# An antibody Fv against an Hsp20 small heat shock protein

The target, a small heat shock protein from Thermoproteaceae, or possibly one domain of it: MSQDLIEEIRRTFDELSKAIQKTVEDVVRTTTSTVRKITVEQGINIKEQGDDAIIEIDMPGLEPGDISLFVSKEGDYVKAEGARGERKYSKKVFLPFKIEPSTVKASYKNGVLTLTAKKSKPQEIQIKVE

The starting antibody Fv: VH: QVQLQESGPGLVAPSQSLSITCTVSGFSLSYANVNWVRQPPGKGLEWLGMIAAIGTTYYNSALKSRLSISKDNSKSQVFLKMNSLHTDDTARYYCARAPIHRLDYWGQGTTVTVSS VL: DIVLTQSPASLSASVGETVTITCRASGNINNYLAWYQQKQGKSPQLLVYYANNLADGVPSRFSGSGSGTQYSLKINSLQPDDFGSYYCQHSQGGLATFGGGTKLEIK

In silico complex, binder last:
Amino acid sequence: MSQDLIEEIRRTFDELSKAIQKTVEDVVRTTTSTVRKITVEQGINIKEQGDDAIIEIDMPGLEPGDISLFVSKEGDYVKAEGARGERKYSKKVFLPFKIEPSTVKASYKNGVLTLTAKKSKPQEIQIKVE
Amino acid sequence: QVQLQESGPGLVAPSQSLSITCTVSGFSLSYANVNWVRQPPGKGLEWLGMIAAIGTTYYNSALKSRLSISKDNSKSQVFLKMNSLHTDDTARYYCARAPIHRLDYWGQGTTVTVSS
Amino acid sequence: DIVLTQSPASLSASVGETVTITCRASGNINNYLAWYQQKQGKSPQLLVYYANNLADGVPSRFSGSGSGTQYSLKINSLQPDDFGSYYCQHSQGGLATFGGGTKLEIK
Repeated sequence: MSQDLIEEIRRTFDELSKAIQKTVEDVVRTTTSTVRKITVEQGINIKEQGDDAIIEIDMPGLEPGDISLFVSKEGDYVKAEGARGERKYSKKVFLPFKIEPSTVKASYKNGVLTLTAKKSKPQEIQIKVE
Repeated sequence: QVQLQESGPGLVAPSQSLSITCTVSGFSLSYANVNWVRQPPGKGLEWLGMIAAIGTTYYNSALKSRLSISKDNSKSQVFLKMNSLHTDDTARYYCARAPIHRLDYWGQGTTVTVSS
Repeated sequence: DIVLTQSPASLSASVGETVTITCRASGNINNYLAWYQQKQGKSPQLLVYYANNLADGVPSRFSGSGSGTQYSLKINSLQPDDFGSYYCQHSQGGLATFGGGTKLEIK
């Protein structure tokens, strides 16, 4: 068996592996470019994707019953309070968009409070011309 | 305006089950905690349980085997169920909104009498 | 489980007096204590939370104090409208408990 043929097979595998790796990296980069992430401050992240909003707030060391949530009537900020023993958190998060308060869902896992909501659509008011 | 209103059966026979509905307005159950509290005639307040915004429930340990709290966020309703009623369960039953460490808005309460 | 013991169970006082109601916890509650007023035939109303924060709309003649296991509600310059029952309440971890109550009667 020719060593030239063996070496050619090995080069072909190397090129295929590189092409697969590049394709995976391109798919990951393309997929992640559709998700906008905004870090408001350390421990608070806002993600938006289409009409969806995700707000993540680090609040370790609590039970769900130790957490109070408030959403503004206009949907332009959320406020989270938490307290257990010596731990206290008070976070007011202004959003770069408005959310529909009635769509807010919350979960708490691994010390992270996660809010999901639909972004609100702009309201238009018909003005009567007299 | 934040409002809570209880609706219950009034009179219930012993050994039956109690179902009370708390209807809320001016805030969303998807981000507010709600507590249930009762008060027997001429006696003090007794905490029954709570449902957190995220759906987790907590119960008075003495009553836990007989209590169930649930909610329907889309209907703005919280439900209290208590099984195996005794005459000692005669009380006024309240629901209240519960930011942590406080009950800031209360319903007017509904009286439940357990009698044959 | 935390047990709250209120004292006195009942109290009579005159308009203009200052009264103090106490609430003792069976263990450290880290100032997670609230006070409620209940007038006869009415729902309870929040007066104080976090031991010493006045709730919105509560007159400044009401004040809360304390730490650890001992807490107090003070009513300065008692008014006729202050009669009723007063309850302390502790909550943490989704669980809560009430004190036995104090009935305040105006002479």

Binder residues carry a VH or VL label, and unlabelled residues belong to the target. Numbering is sequential along each chain.

The site spans a loop at E63–D66, a strand at I67–V71, a hairpin at E81–K88 and a patch around V104–Y108. At the start, VH CDR1 lies against L69, V71 and V104, VH CDR2 covers P64, and VH CDR3 reaches between S68 and A83. VL meets the hairpin tip around G85.

All structures and binding outcomes here come from computation, and none has been measured. Each step is compared with the baseline, meaning the best design so far.

## VH and the I67–V71 strand

Step 1 is VH I100L, and the predicted verdict is reduced binding. The isoleucine nestles among D66, I67, S68, G82 and A83, with its backbone hydrogen-bonded to S68. With leucine, the complex has no reliable pose. Moving the side chain's branch point one carbon outward may upset the fit in this background. The starting design remains the baseline.

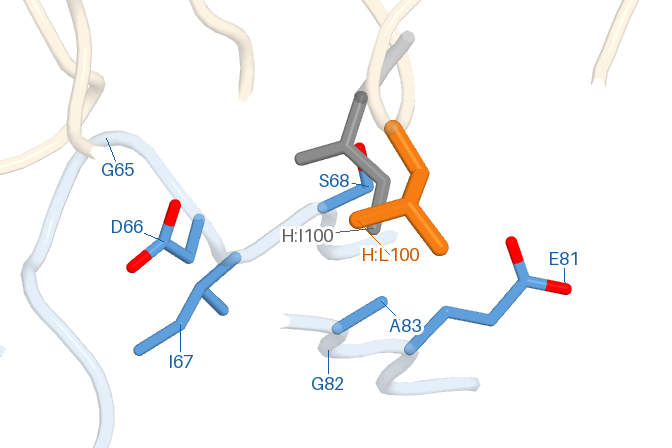
VH I100L near D66, S68 and A83, with the old side chain gray, the new one orange and the target's residues blue. Each close-up shows one of several predicted models, with close polar atoms joined by dashes; the text follows the consensus of the predictions, so the two can differ.

In step 2, VH Y31I, the modelled grip on the target tightens greatly. The tyrosine touches L69, V71 and V104, and isoleucine keeps all three while adding F70. Elsewhere, VH Y58 gains a hydrogen bond to E63. A compact, branched hydrocarbon probably settles into this greasy patch better than a long ring with a polar tip. This design becomes the baseline.

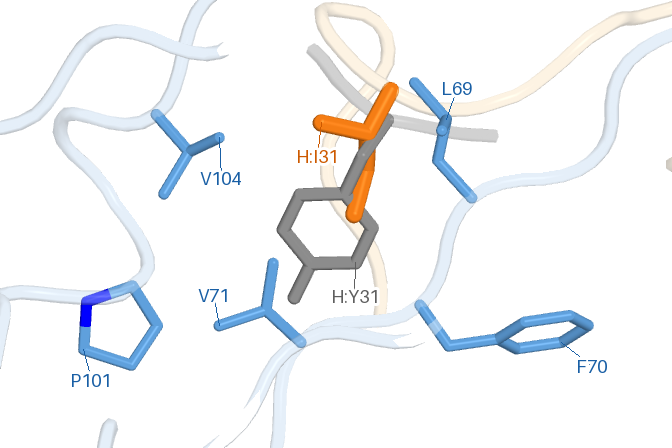
VH Y31I beside L69, F70, V71 and V104.

Step 3 makes VH I31V, which is predicted to underperform the baseline. Valine still meets L69, V71 and V104 but falls short of F70. VH P99 picks up F70 instead, and the bond from VH Y58 to E63 disappears. With one carbon fewer, valine likely underfills the patch, so isoleucine stays.

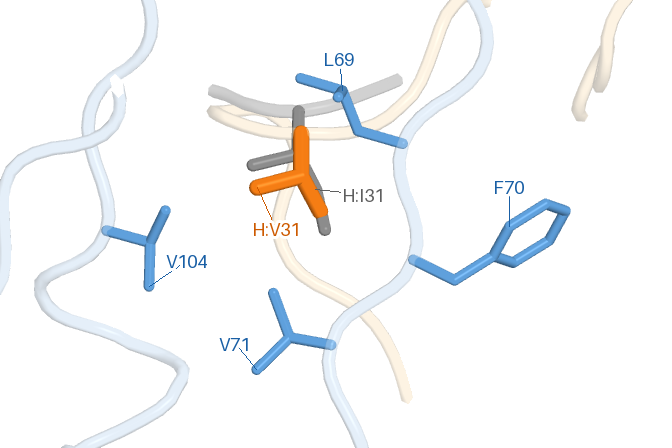
VH I31V with L69, F70, V71 and V104.

## Around the E63–D66 loop and its neighbours

Step 4, VH T56S, lands below the baseline in computed binding. Both residues rest on P64, so the visible differences lie elsewhere. VH Y58 loses its hydrogen bond to the G65 backbone and VH I100 leaves I67, while VL Y50 gains packing and a hydrogen bond with K88. Threonine's methyl group may help seat this loop, and we keep it.

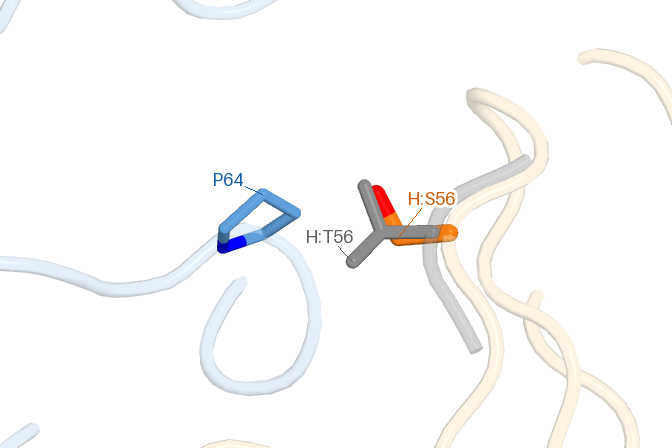
VH T56S next to P64.

Step 5 tries VH I100Y, and the predicted verdict is sharply reduced binding. The baseline isoleucine fits between the D66–S68 and E81–A83 stretches, whereas the tyrosine variant cannot be placed with confidence. A rigid ring is probably too bulky for a space so close to the target's backbone. The change is dropped.

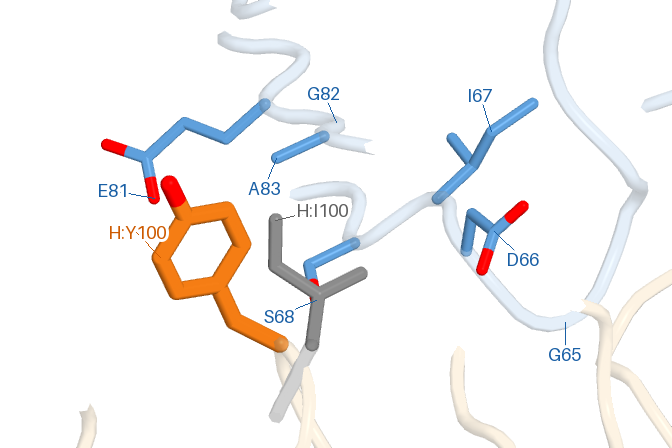
VH I100Y between D66–S68 and E81–A83.

Step 6 pairs VH I31Y with VH P99L, and the expected grip loosens a great deal. Beforehand, VH I31 covers L69, F70, V71 and V104, while VH P99 just grazes S68 and F70. Afterwards there is no dependable pose. Restoring tyrosine undoes step 2, which could itself account for a large drop, and replacing the rigid proline may also unsettle CDR3. Neither change is kept.

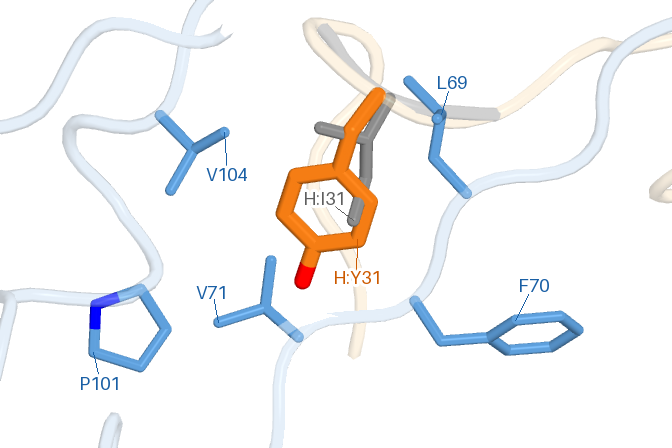
VH I31Y with L69, F70, V71 and V104.

In step 7, VL G94N is predicted to trail the baseline by a wide margin. The glycine only brushes G65 and D66, yet asparagine leaves the binding mode uncertain. There may be no room for a side chain, or the loop may need glycine's backbone freedom so that VL G93 can hydrogen-bond to D66. Glycine stays.

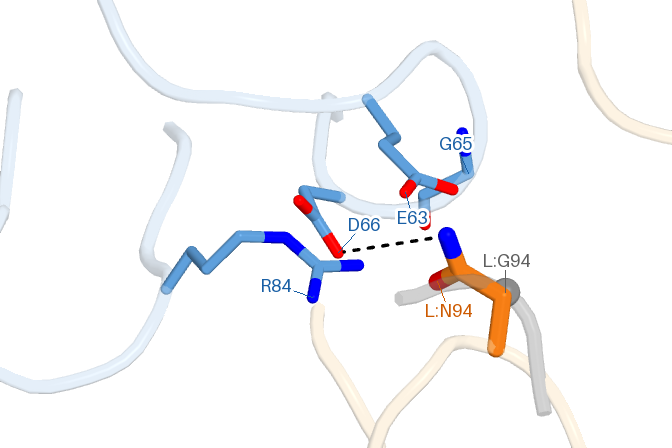
VL G94N near E63, G65, D66 and R84.

## VL CDR1 at the hairpin tip

Step 8, VL N30Y, comes out above the baseline in predicted binding. Asparagine touches G85, and tyrosine extends the contact to E86. Because glycine has no side chain, it exposes a stretch of backbone that a flat ring could plausibly lie against. VL Y30 joins VH I31 in the new baseline.

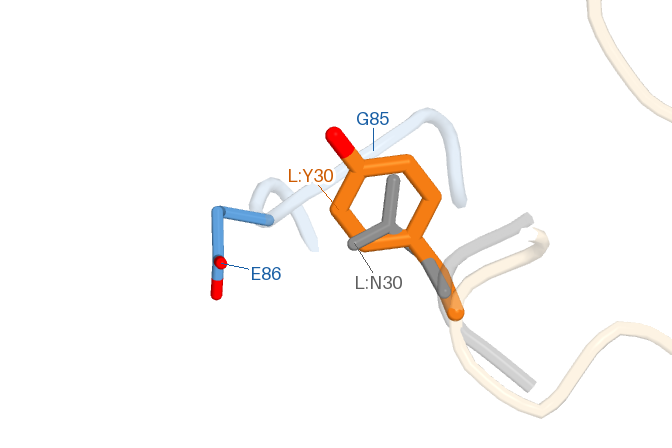
VL N30Y at G85 and E86.

For step 9, VL Y30S, the computed verdict is much weaker binding. Where tyrosine covers G85 and E86, serine hardly reaches G85, and VH I100 also loses touch with E81. A hydroxyl on such a short side chain seems to be no substitute for the ring's surface. The baseline is unchanged.

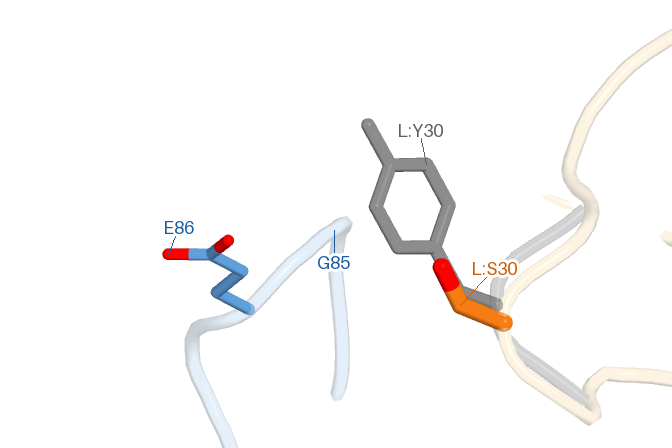
VL Y30S at G85 and E86.

## CDR1 and CDR3 on both sides of the site

Step 10 combines VH I31W and VL Q92W, and the modelled grip loosens drastically. In the baseline, VH I31 fills the hydrophobic patch, while VL Q92 lies against R84 and hydrogen-bonds to the G85 backbone. The double variant has no trustworthy pose. Either tryptophan could crowd its surroundings, and we cannot tell which matters more. Both are discarded.

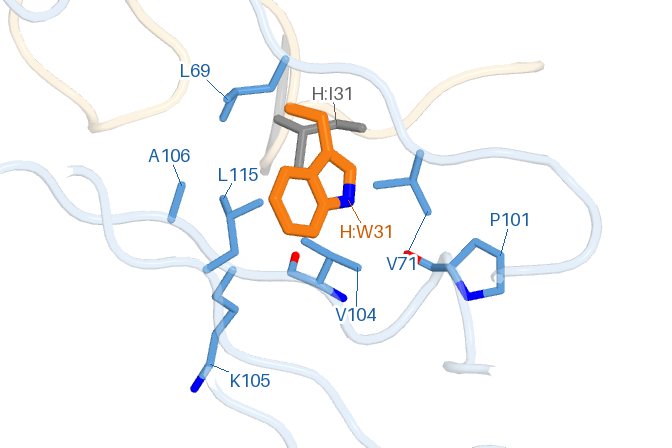
VH I31W, laid onto the earlier design's pose, near L69, V71, V104 and A106.

Step 11 is VH N33D, which is expected to fall far short of the baseline. Asparagine hydrogen-bonds to the I67 backbone, and with aspartate the complex cannot be modelled confidently. The two have nearly the same shape, but aspartate lacks the amide's hydrogen-bond donor and brings a negative charge near the acidic E63–D66 loop. Either difference could explain the loss, and asparagine stays.

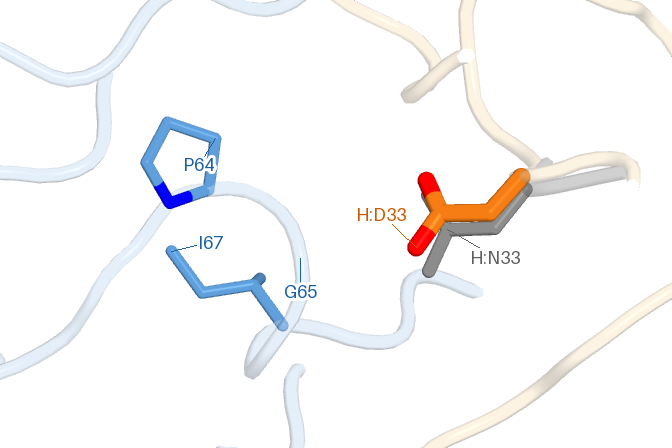
VH N33D, laid onto the earlier design's pose, near P64, G65 and I67.

Step 12, VL Y30L, sits far below the baseline in the prediction. Leucine touches G85 and E86 just as tyrosine does, so the local contacts do not explain the drop. Farther off, VH I31 loses F70 and VH H101 loses A83. A branched side chain may seat the Fv differently from a flat one. The change is not kept.

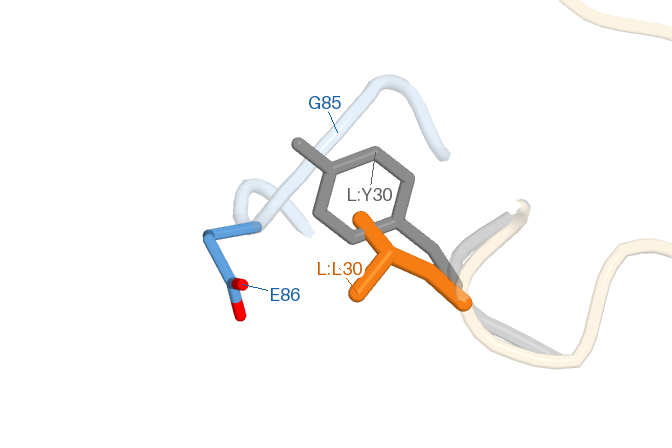
VL Y30L beside G85 and E86.

For step 13, VL Y30F, the predicted verdict is essentially unchanged binding. Phenylalanine keeps the contacts with G85 and E86. VH I31 loses F70 here too, so that contact alone is unlikely to explain step 12. Taken together, the variants at this position suggest that the aromatic ring matters and the hydroxyl adds little. Tyrosine remains in the baseline.

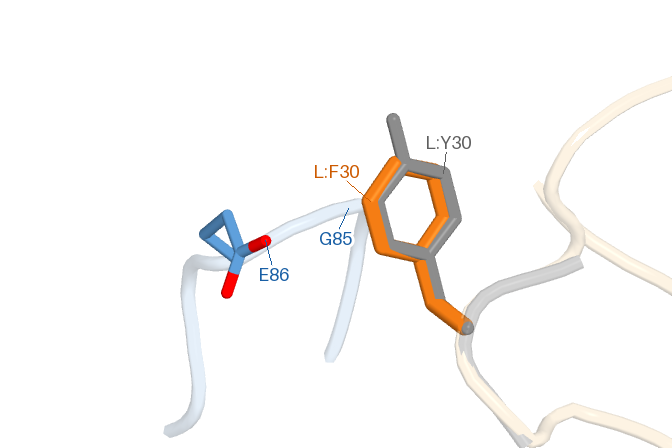
VL Y30F beside G85 and E86.

## Along the E81–K88 hairpin and across to P64

With VH I100R in step 14, the computed grip loosens severely. Isoleucine is tucked between D66–S68 and E81–A83, and arginine yields no convincing pose. Although D66 and E81 offer opposite charges, a long, charged side chain is probably hard to accommodate in this tight spot. The baseline holds.

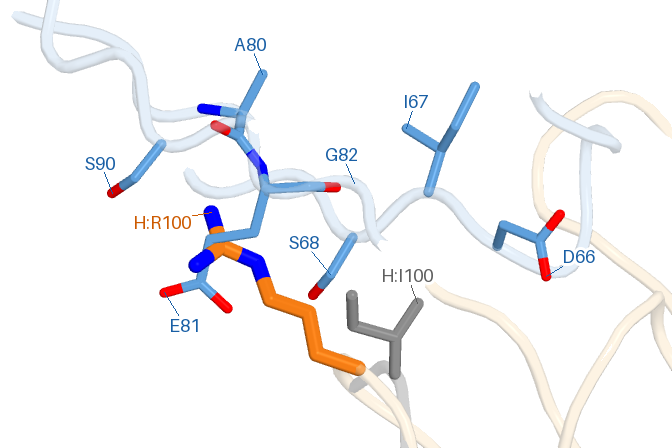
VH I100R, laid onto the earlier design's pose, near D66, S68, E81 and G82.

Step 15 makes VL Y32H, which is predicted to underperform the baseline. Tyrosine lies along A83, R84, G85 and K88 and hydrogen-bonds to the G85 backbone. Histidine preserves the bond but packs only against A83. The smaller ring apparently covers too little of the hairpin, so tyrosine stays.

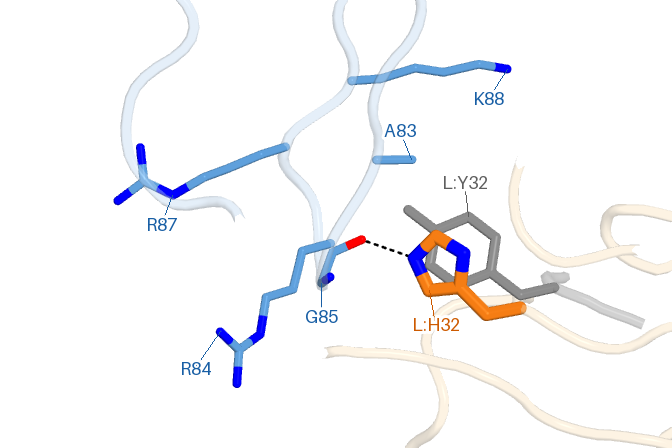
VL Y32H with A83, R84, G85 and K88.

Step 16 joins VH I54V with VH I100L, and predicted binding rises above the baseline. VH V54 keeps the isoleucine's contacts with P64, A106 and S107. VH L100 retains D66, E81, G82 and A83 but gives up I67 and S68, while VH Y58 now packs against E63.

The same leucine did worse in step 1, before VH I31 and VL Y30 were present. Those changes, or the smaller VH V54, may let it sit differently. Neither change was tried alone on this baseline, so the gain belongs to the pair, and both are carried forward.

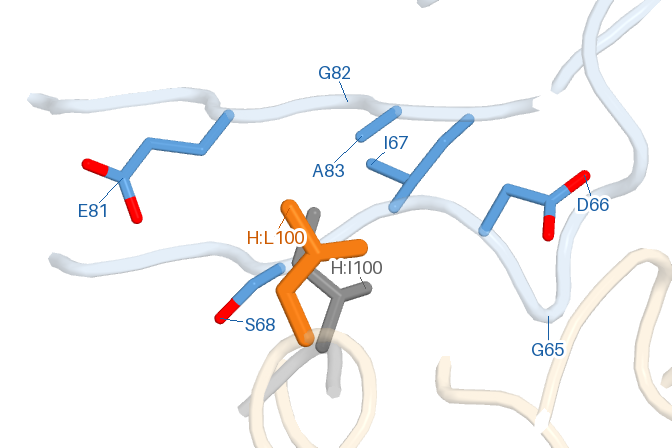
VH I100L with D66, S68, E81, G82 and A83.

## The whole interface

The best design overall carries VH Y31I, VH I54V, VH I100L and VL N30Y: VH: QVQLQESGPGLVAPSQSLSITCTVSGFSLSIANVNWVRQPPGKGLEWLGMIAAVGTTYYNSALKSRLSISKDNSKSQVFLKMNSLHTDDTARYYCARAPLHRLDYWGQGTTVTVSS VL: DIVLTQSPASLSASVGETVTITCRASGNIYNYLAWYQQKQGKSPQLLVYYANNLADGVPSRFSGSGSGTQYSLKINSLQPDDFGSYYCQHSQGGLATFGGGTKLEIK

Its modelled interface is confident, and it is predicted to bind far better than the starting Fv.

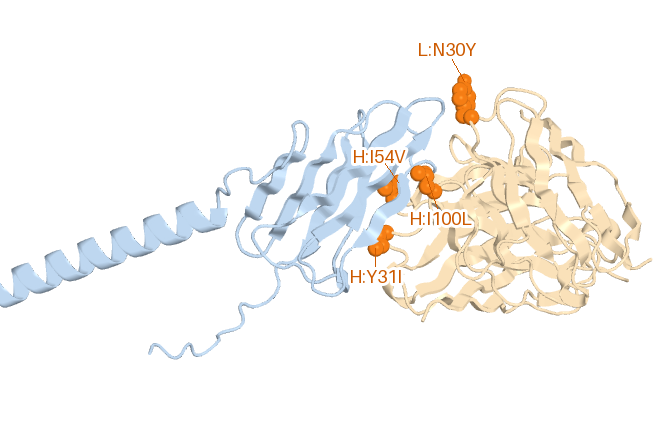
The whole final complex, with the target pale blue, the binder pale orange and the side chains that differ from the start as orange spheres.

## What this target wants

The predictions favor a medium-sized aliphatic side chain at VH 31, against L69, V71 and V104, where isoleucine beats both valine and tyrosine. VH 100 needs similar chemistry beside D66 and E81–A83, with the choice of isoleucine or leucine depending on the rest of the design. Around P64, they favor keeping VH T56, and valine at VH 54 works alongside VH L100.

At the hairpin, the predictions favor aromatic rings: tyrosine or phenylalanine at VL 30 over G85 and E86, and tyrosine at VL 32. They also favor the neutral amide of VH N33 against the I67 backbone, and glycine at VL 94. Hydrogen bonds to the target's backbone from VH S30, VH Y58, VL Q92 and VL G93 are present in both the starting and final models.

The choices to avoid, by these predictions, are tyrosine or arginine at VH 100, aspartate at VH 33, serine or leucine at VL 30, histidine at VL 32, asparagine at VL 94, and paired tryptophans at VH 31 and VL 92.